# A nanobody against an HxlR family regulator from Sediminispirochaeta

A helical glutamine, contacted by both CDR1 and CDR2 of the starting nanobody, was the landmark of this site on an HxlR family transcriptional regulator from Sediminispirochaeta. All structures and binding changes described here were computed, and none was measured.

Target (possibly one domain of the protein): MKQIPYDVFAAGCPSRSAFLHIFSRWGVLILARLQEGPARFGTLSRSIEGISERMLSKSLKLLEEEGLIYRRELEKGPPHVEYGLTNAGTRIAEGILYVIQQLYAVMDSRGSTLSRTEKSCEEAGMN

Starting nanobody: QVQLQESGGGLVQAGDSLRLSCAASGRTSIIFTIGWFRQAPGKEREFVAGILWGVDYPHYADFVKGRFTISRDNVKNTVYLQMNSLKPEDTAVYYCAATRSVRRRLTAENVAYWGQGTQVTVSS

Predicted complex (target, then binder):
Amino acid sequence: MKQIPYDVFAAGCPSRSAFLHIFSRWGVLILARLQEGPARFGTLSRSIEGISERMLSKSLKLLEEEGLIYRRELEKGPPHVEYGLTNAGTRIAEGILYVIQQLYAVMDSRGSTLSRTEKSCEEAGMN
Amino acid sequence: QVQLQESGGGLVQAGDSLRLSCAASGRTSIIFTIGWFRQAPGKEREFVAGILWGVDYPHYADFVKGRFTISRDNVKNTVYLQMNSLKPEDTAVYYCAATRSVRRRLTAENVAYWGQGTQVTVSS
């Protein structure tokens, strides 16, 4: 059985498009946030500082088209929409968590020599 | 989806050492940070120590002051709290705790999974 020759360095390969949607400016942050659990559009917009509603909507649509997130509408009562990770999205998000863990360790080894950065980020991460 | 099981608690005397273990099972790949809280009688649960799940990067509450060390065994999916120079004020139920949140600090607000707790009693 031959393997599919996906190549993220090939501009026309579908894996390149999927890779770029995942690691886009907003895609990676959306996937990381949804690892905490499903969320409505407004919650995502507030959680991801600096994203416009237009960009959030566009990014969610692209991630849904890649099969990484689901969009669920409730049929009864006032309509609302919930977004969450599919099984495939969860597998991708686990990789993103590992990258963030490595990033924090790298940043802290620099910051443990100079503690100012750690305090700033902790205040921003608190409610 | 994640279960945490503590062990290693007990009765010791001041100045002794004790090592707590927390075995994680289930979908452990979704854990971002894992660590320990403690709760003395009549007090609120307080953070003790935490470690990033995928990398050896620990952090500690200020009161630890180098007496406790957190570590992880990647093969066993187990986290350890080595507690040295124990004092009577360290007497508490110690809880293993884990979060899915991509926050550097483990806080009571972001904990998704708690263990059942293990009693540590330090007599003078």

Numbering runs sequentially along each chain, without an antibody scheme. The glutamine was target Gln101, flanked by Leu97, Ile100 and Tyr104. Target Gln35 and Glu36 lay at one edge of the site and Asp108 at another. Each round was compared with the baseline, the best design up to then.

## CDR1 and the supporting loops

Round 1, Phe32Leu in CDR1, gave a large predicted loss. Binder Phe32 had rested against target Leu97, Ile100, Gln101 and Tyr104, its backbone hydrogen-bonded to Gln101. The leucine variant could not be placed reliably, perhaps because a smaller side chain could not span that patch.

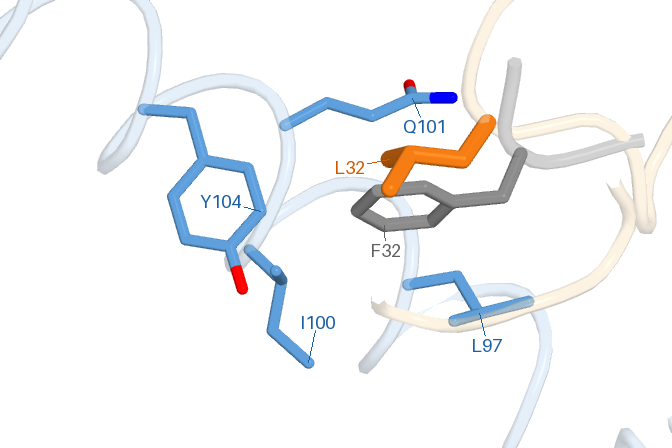
Phe32Leu near target Leu97, Ile100, Gln101 and Tyr104, with the old side chain gray, the new one orange and target residues blue. The close-ups each come from a single predicted structure, whose polar contacts are dashed; only those that persist from model to model count as bonds in the text.

In round 2, Leu106Ile in CDR3 sent computed binding up and entered the baseline. Neither side chain touched the target consistently, and binder Val55 lost its packing against target Ala105, so the contacts did not explain the gain.

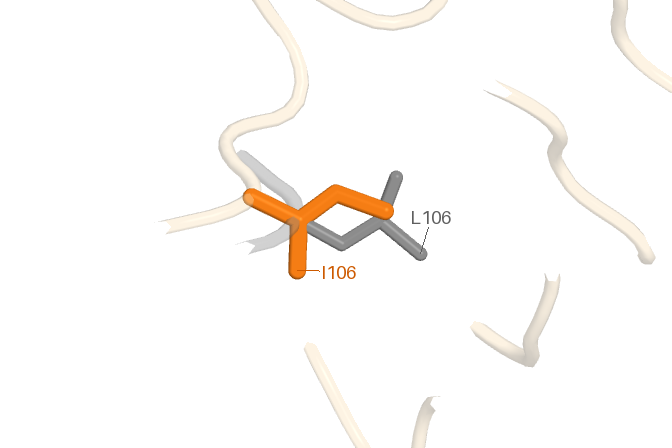
Leu106Ile, with no target residue close enough to draw.

Round 3 combined Ser29Asp, Phe32Tyr, Leu52Pro and Arg100Met, and computed binding fell sharply. No dependable complex emerged. The old residues had engaged target Glu94, the patch around Gln101, and the Gln35 edge. An aspartate beside Glu94 or a proline in CDR2 could have hurt, but the edits could not be separated.

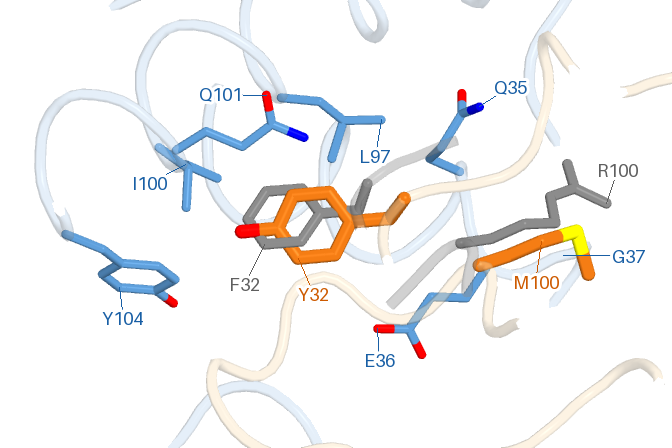
Phe32Tyr and Arg100Met near target Gln35, Glu36, Leu97 and Gln101.

## CDR3 and CDR2 along the central helix

Val102Ile, in round 4, was predicted to be deleterious. In CDR3, valine had packed against target Leu97 and Ile100. Isoleucine met target Ala32 instead, keeping the backbone hydrogen bond to Tyr104 and adding one to Glu36. In this setting, the exchange apparently did not pay.

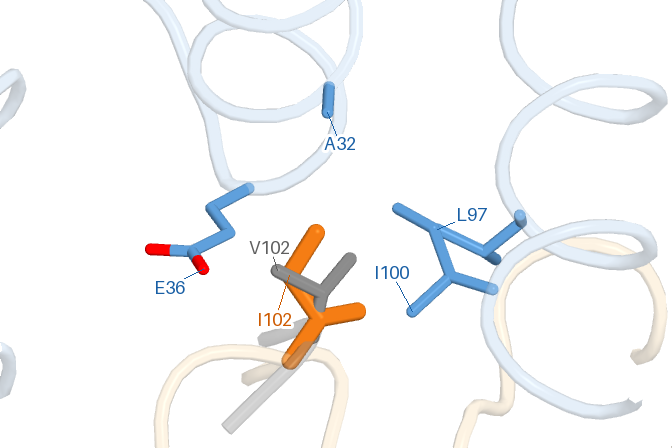
Val102Ile near target Ala32, Glu36, Leu97 and Ile100.

Round 5 tried Gly54Tyr in CDR2, for a predicted loss. The ring added packing against target Tyr98 and Gln101, and the backbone bond to Gln101 survived. Binder Trp53 also bonded to Gln101, but binder Tyr57 left target Ala105, so loop rearrangement may have offset the new contacts.

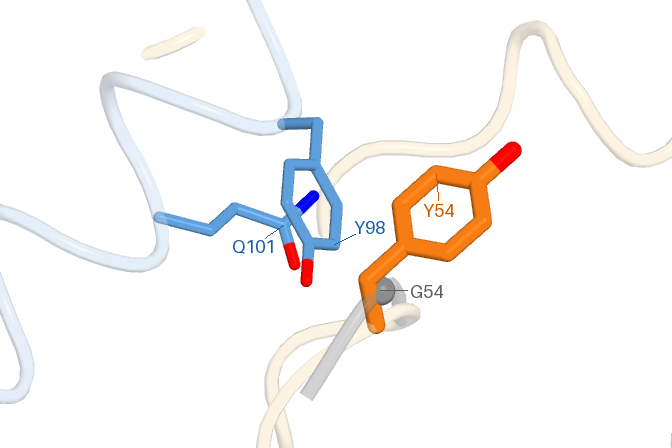
Gly54Tyr beside target Tyr98 and Gln101.

Leu52Tyr was predicted to be neutral in round 6 and was not kept. Leucine had touched only target Gln101, whereas tyrosine also reached Tyr104 and Ala105 and hydrogen-bonded to Asp108. Binder Tyr57 shifted its own bond to the Asp108 backbone, suggesting that the tyrosines partly traded roles.

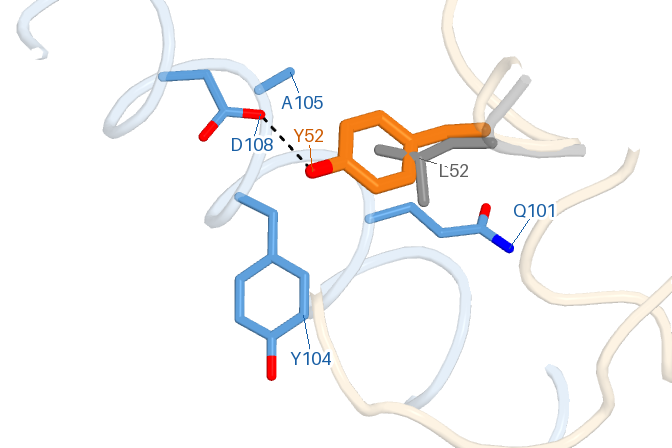
Leu52Tyr near target Gln101, Tyr104, Ala105 and Asp108.

With Val102Phe in round 7, computed binding went down. Phenylalanine kept valine's contacts with target Leu97, Ile100 and Tyr104 and added Ala32, Gln35 and Glu36. Nothing in that wider footprint explained the loss, although crowding was possible.

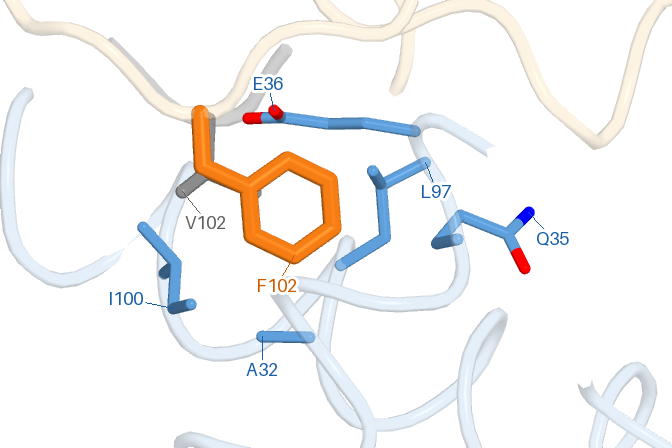
Val102Phe among target Ala32, Gln35, Glu36, Leu97 and Ile100.

Round 8, Tyr57Leu in CDR2, left computed binding about level, and the baseline stood. Tyrosine had packed against target Ala105 and Asp108 and hydrogen-bonded to the latter. Leucine simply lay against Tyr104 and Asp108, so that hydrogen bond seemed dispensable.

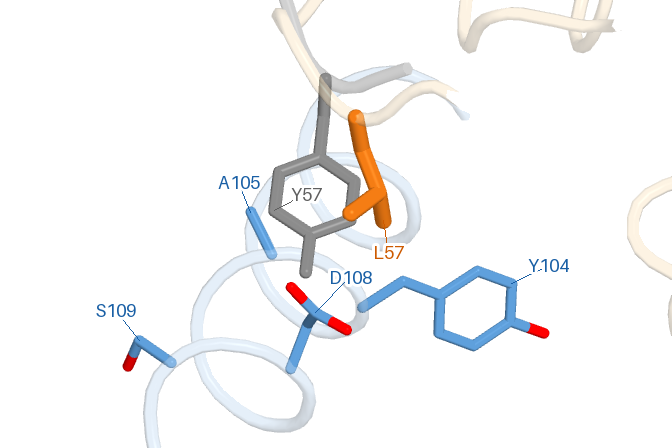
Tyr57Leu near target Tyr104, Ala105 and Asp108.

## CDR1 beside target Gln35 and Leu97

Round 9 made Ile30Gly, a predicted gain that was carried forward. Isoleucine had only grazed target Gln35, Glu94 and Leu97, while glycine formed a backbone hydrogen bond to Gln35. Shedding a little-used side chain may have let the loop settle closer, even though binder Tyr57 lost its bond to target Asp108.

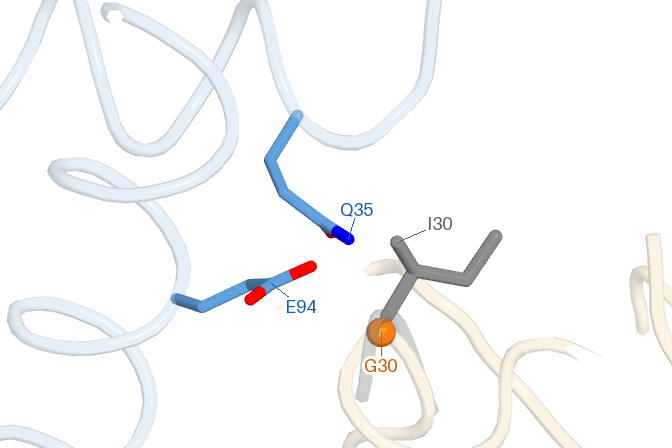
Ile30Gly beside target Gln35 and Glu94.

In round 10, Phe32Tyr alone was predicted to be strongly deleterious, and no credible binding arrangement was found. The added hydroxyl probably lacked room or a polar partner where phenylalanine had met target Leu97 and Ile100. Together with round 1, this suggested a close fit in both size and polarity.

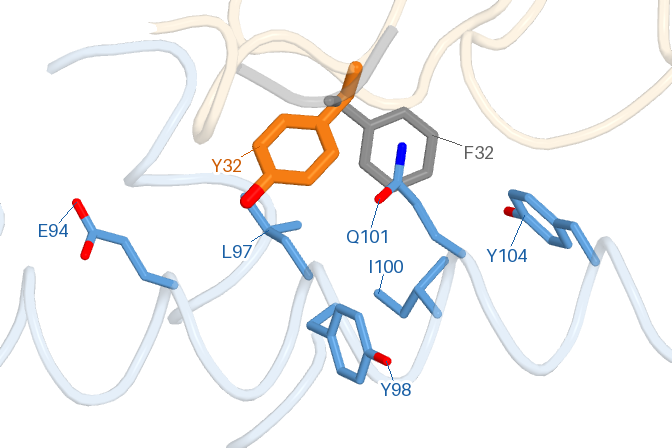
Phe32Tyr near target Leu97, Ile100, Gln101 and Tyr104.

## CDR2 and CDR3 across the site

Round 11 brought together Leu52Tyr, Gly54Tyr, Val102Ile and Arg103Lys. Computed binding went up, and all four joined the baseline. Binder Tyr52 extended from target Gln101 to Tyr104, and binder Tyr54 covered target Glu94, Leu97, Tyr98 and Gln101. This time binder Ile102 reached target Ala32 and Glu36 without surrendering Leu97 and Ile100. Binder Arg103 had been near target Arg33, a like charge, whereas lysine lightly brushed target Tyr104, Gly125 and Asn127.

Three of these edits had been neutral or deleterious in earlier single-edit predictions. Cooperation between them, the Gly30 background or eased charge repulsion could each have mattered, so no one edit could take the credit.

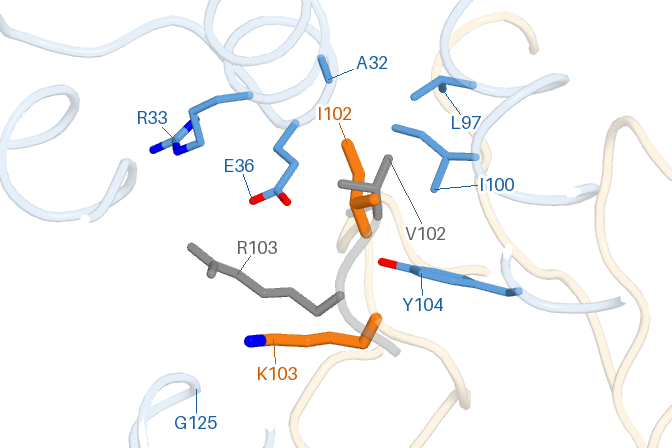
Val102Ile and Arg103Lys near target Ala32, Arg33, Glu36, Leu97 and Ile100.

A predicted loss followed Tyr54Asn, Tyr57Thr, Arg100Tyr and Ser101Phe in round 12. Binder Asn54 no longer reached target Glu94 or Leu97, and binder Thr57 let go of target Asp108. The new CDR3 rings both leaned on target Glu36, but arginine's hydrogen bonds to the Gln35 and Glu36 backbone vanished. The new packing apparently could not cover those losses.

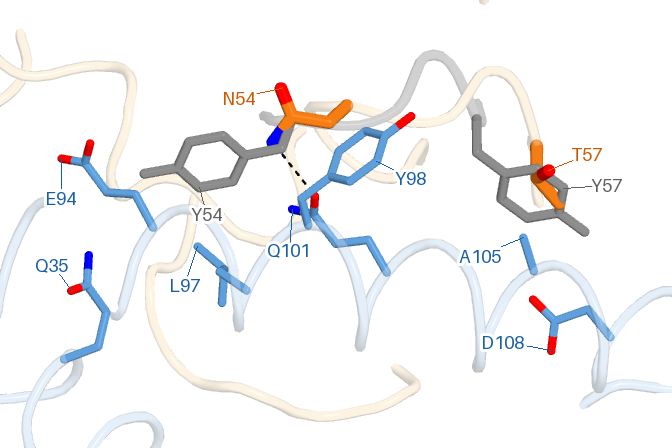
Tyr54Asn and Tyr57Thr near target Glu94, Leu97, Tyr98, Ala105 and Asp108.

Round 13, with Tyr52Ile, Arg100Asn, Ser101Asp and Ile102Ser, drove computed binding far down and yielded no trustworthy complex. The set removed the ring against target Tyr104, the arginine at the Gln35 edge and a hydrophobic partner for Leu97 and Ile100. It also put an acid where serine had skimmed target Glu36. Any of these might have contributed.

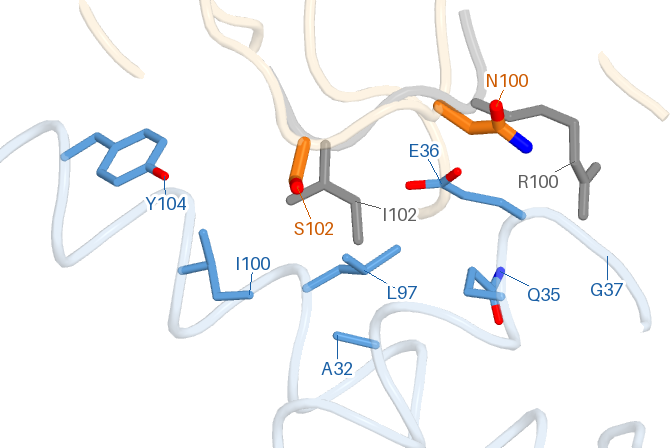
Ile102Ser and Arg100Asn near target Gln35, Glu36, Leu97 and Ile100.

Thr107Ser in CDR3 made no appreciable predicted difference in round 14 and was not retained. Neither residue had a lasting target contact, consistent with a methyl group that mattered little.

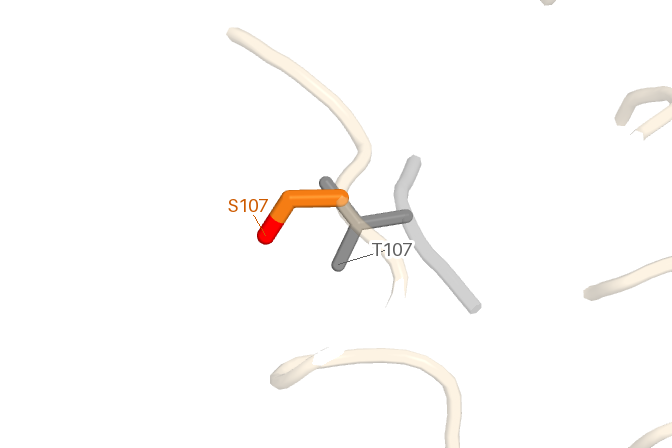
Thr107Ser, with no target residue within drawing range.

## The face from target Glu94 to Asp108

Round 15 tested Tyr54Val, and computed binding dropped. Valine kept the backbone bond to target Gln101 but packed only against Tyr98, giving up the ring's packing on Glu94, Leu97 and Gln101. Binder Tyr57 also lost its bond to target Asp108. In this baseline, tyrosine's reach appeared useful.

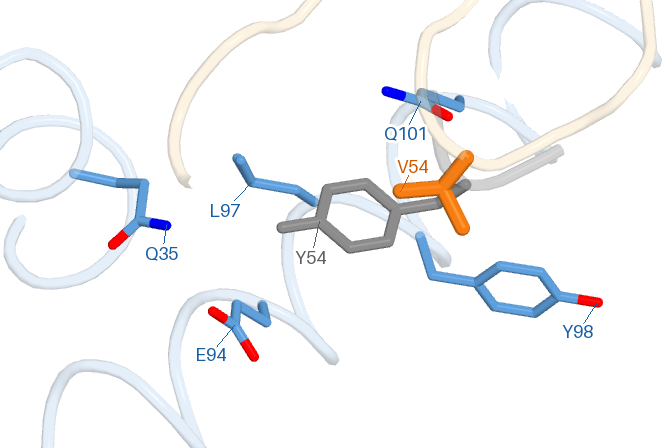
Tyr54Val near target Glu94, Leu97, Tyr98 and Gln101.

Arg27Ser, Phe32Leu, Tyr54Thr and Arg100Gln produced a large predicted loss in round 16, and the nanobody shifted on the target. Binder Leu32 retained only its backbone bond to target Gln101, and binder Thr54 hydrogen-bonded to Gln101 but missed Glu94 and Leu97. Binder Gln100 lost arginine's hold on the target, while position 27 had none before or after. The result echoed round 1 without isolating Phe32Leu.

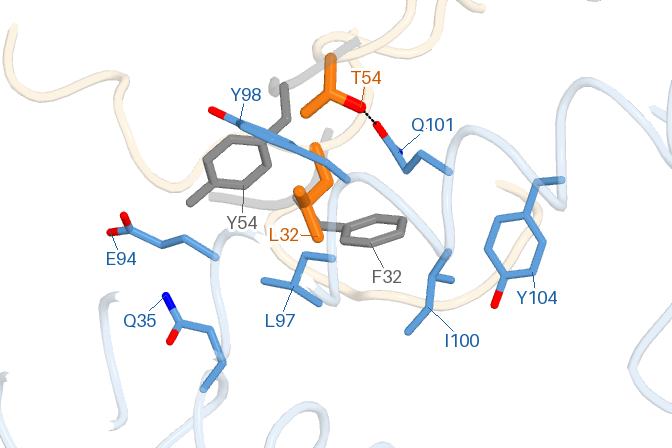
Tyr54Thr and Phe32Leu near target Glu94, Leu97, Tyr98, Ile100 and Gln101.

In round 17, Tyr52Asp, Tyr57Arg, Ile102Asn and Arg104Leu were together predicted to be highly deleterious. Binder Asp52 lost target Tyr104, and binder Asn102 kept only a backbone bond to target Glu36. Binder Arg57 formed a salt bridge with target Asp108, but those from binder positions 104 and 105 disappeared, with Arg105 turning to target Glu122. The new charge pairs seemingly could not replace the lost packing and bridges.

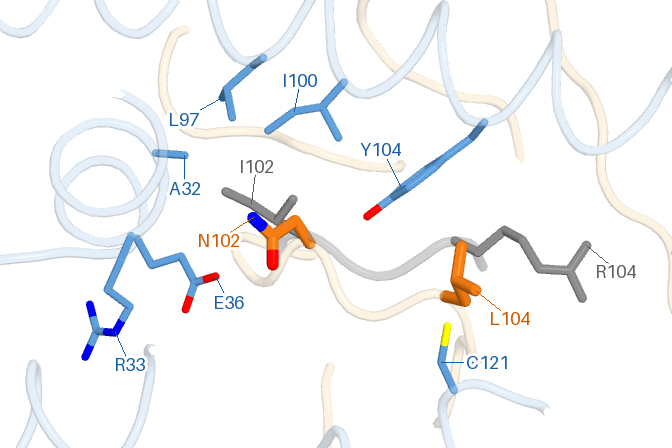
Ile102Asn and Arg104Leu near target Glu36, Leu97, Ile100, Tyr104 and Cys121.

Computed binding went down steeply with Phe32Val, Tyr54Leu, Val55Asn and Tyr57Asn in round 18, and the complex could not be modelled with confidence. The replaced residues had covered the target from Glu94 to Asp108. Losing the Phe32 ring was a plausible cause, though the CDR2 edits may have added to it.

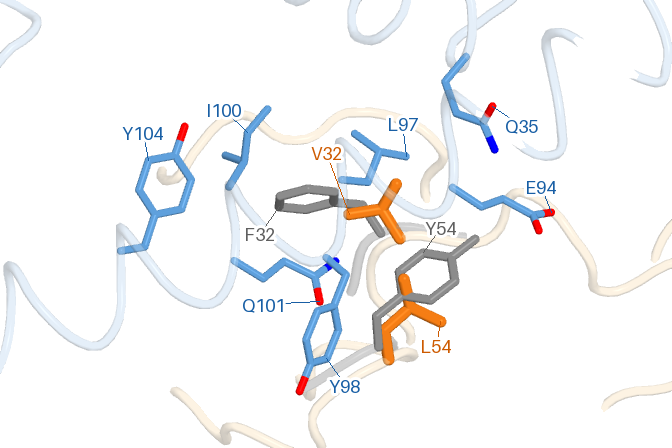
Tyr54Leu and Phe32Val near target Leu97, Tyr98, Ile100, Gln101 and Tyr104.

## What the target favors

The best design was the round 11 baseline, carrying Ile30Gly, Leu52Tyr, Gly54Tyr, Val102Ile, Arg103Lys and Leu106Ile. It showed a large predicted gain over the start, with moderate confidence in its modelled interface.

Final nanobody: QVQLQESGGGLVQAGDSLRLSCAASGRTSGIFTIGWFRQAPGKEREFVAGIYWYVDYPHYADFVKGRFTISRDNVKNTVYLQMNSLKPEDTAVYYCAATRSIKRRITAENVAYWGQGTQVTVSS

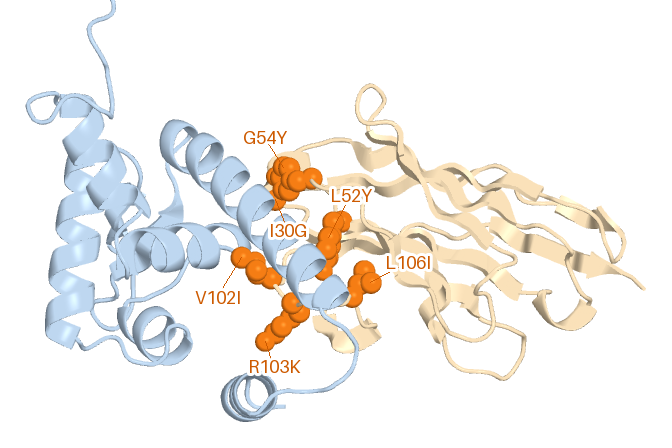
The final complex, with the target pale blue, the binder pale orange and side chains that differ from the start as orange spheres.

The predictions most clearly favored phenylalanine at binder position 32, against target Leu97, Ile100, Gln101 and Tyr104. Around it, they favored backbone hydrogen bonds to target Gln101 and a small residue, glycine, at binder position 30. Tyrosines at binder positions 52 and 54 and isoleucine at 102 were favored as part of a combination with Lys103, but not as lone edits to the earlier baseline. Position 102 appeared to need a moderate aliphatic side chain in touch with target Leu97 and Ile100.

At the edges, the best model kept binder Arg100 bonded to the backbone of target Gln35 and Glu36, and binder Arg104 and Arg105 paired with target Asp108, though none was tested alone. Binder position 57 accepted tyrosine or leucine. The predictions argued against replacing Phe32, shrinking Tyr54 once its neighbors were in place, or putting phenylalanine at 102, and they disfavored every combination that made 102 polar.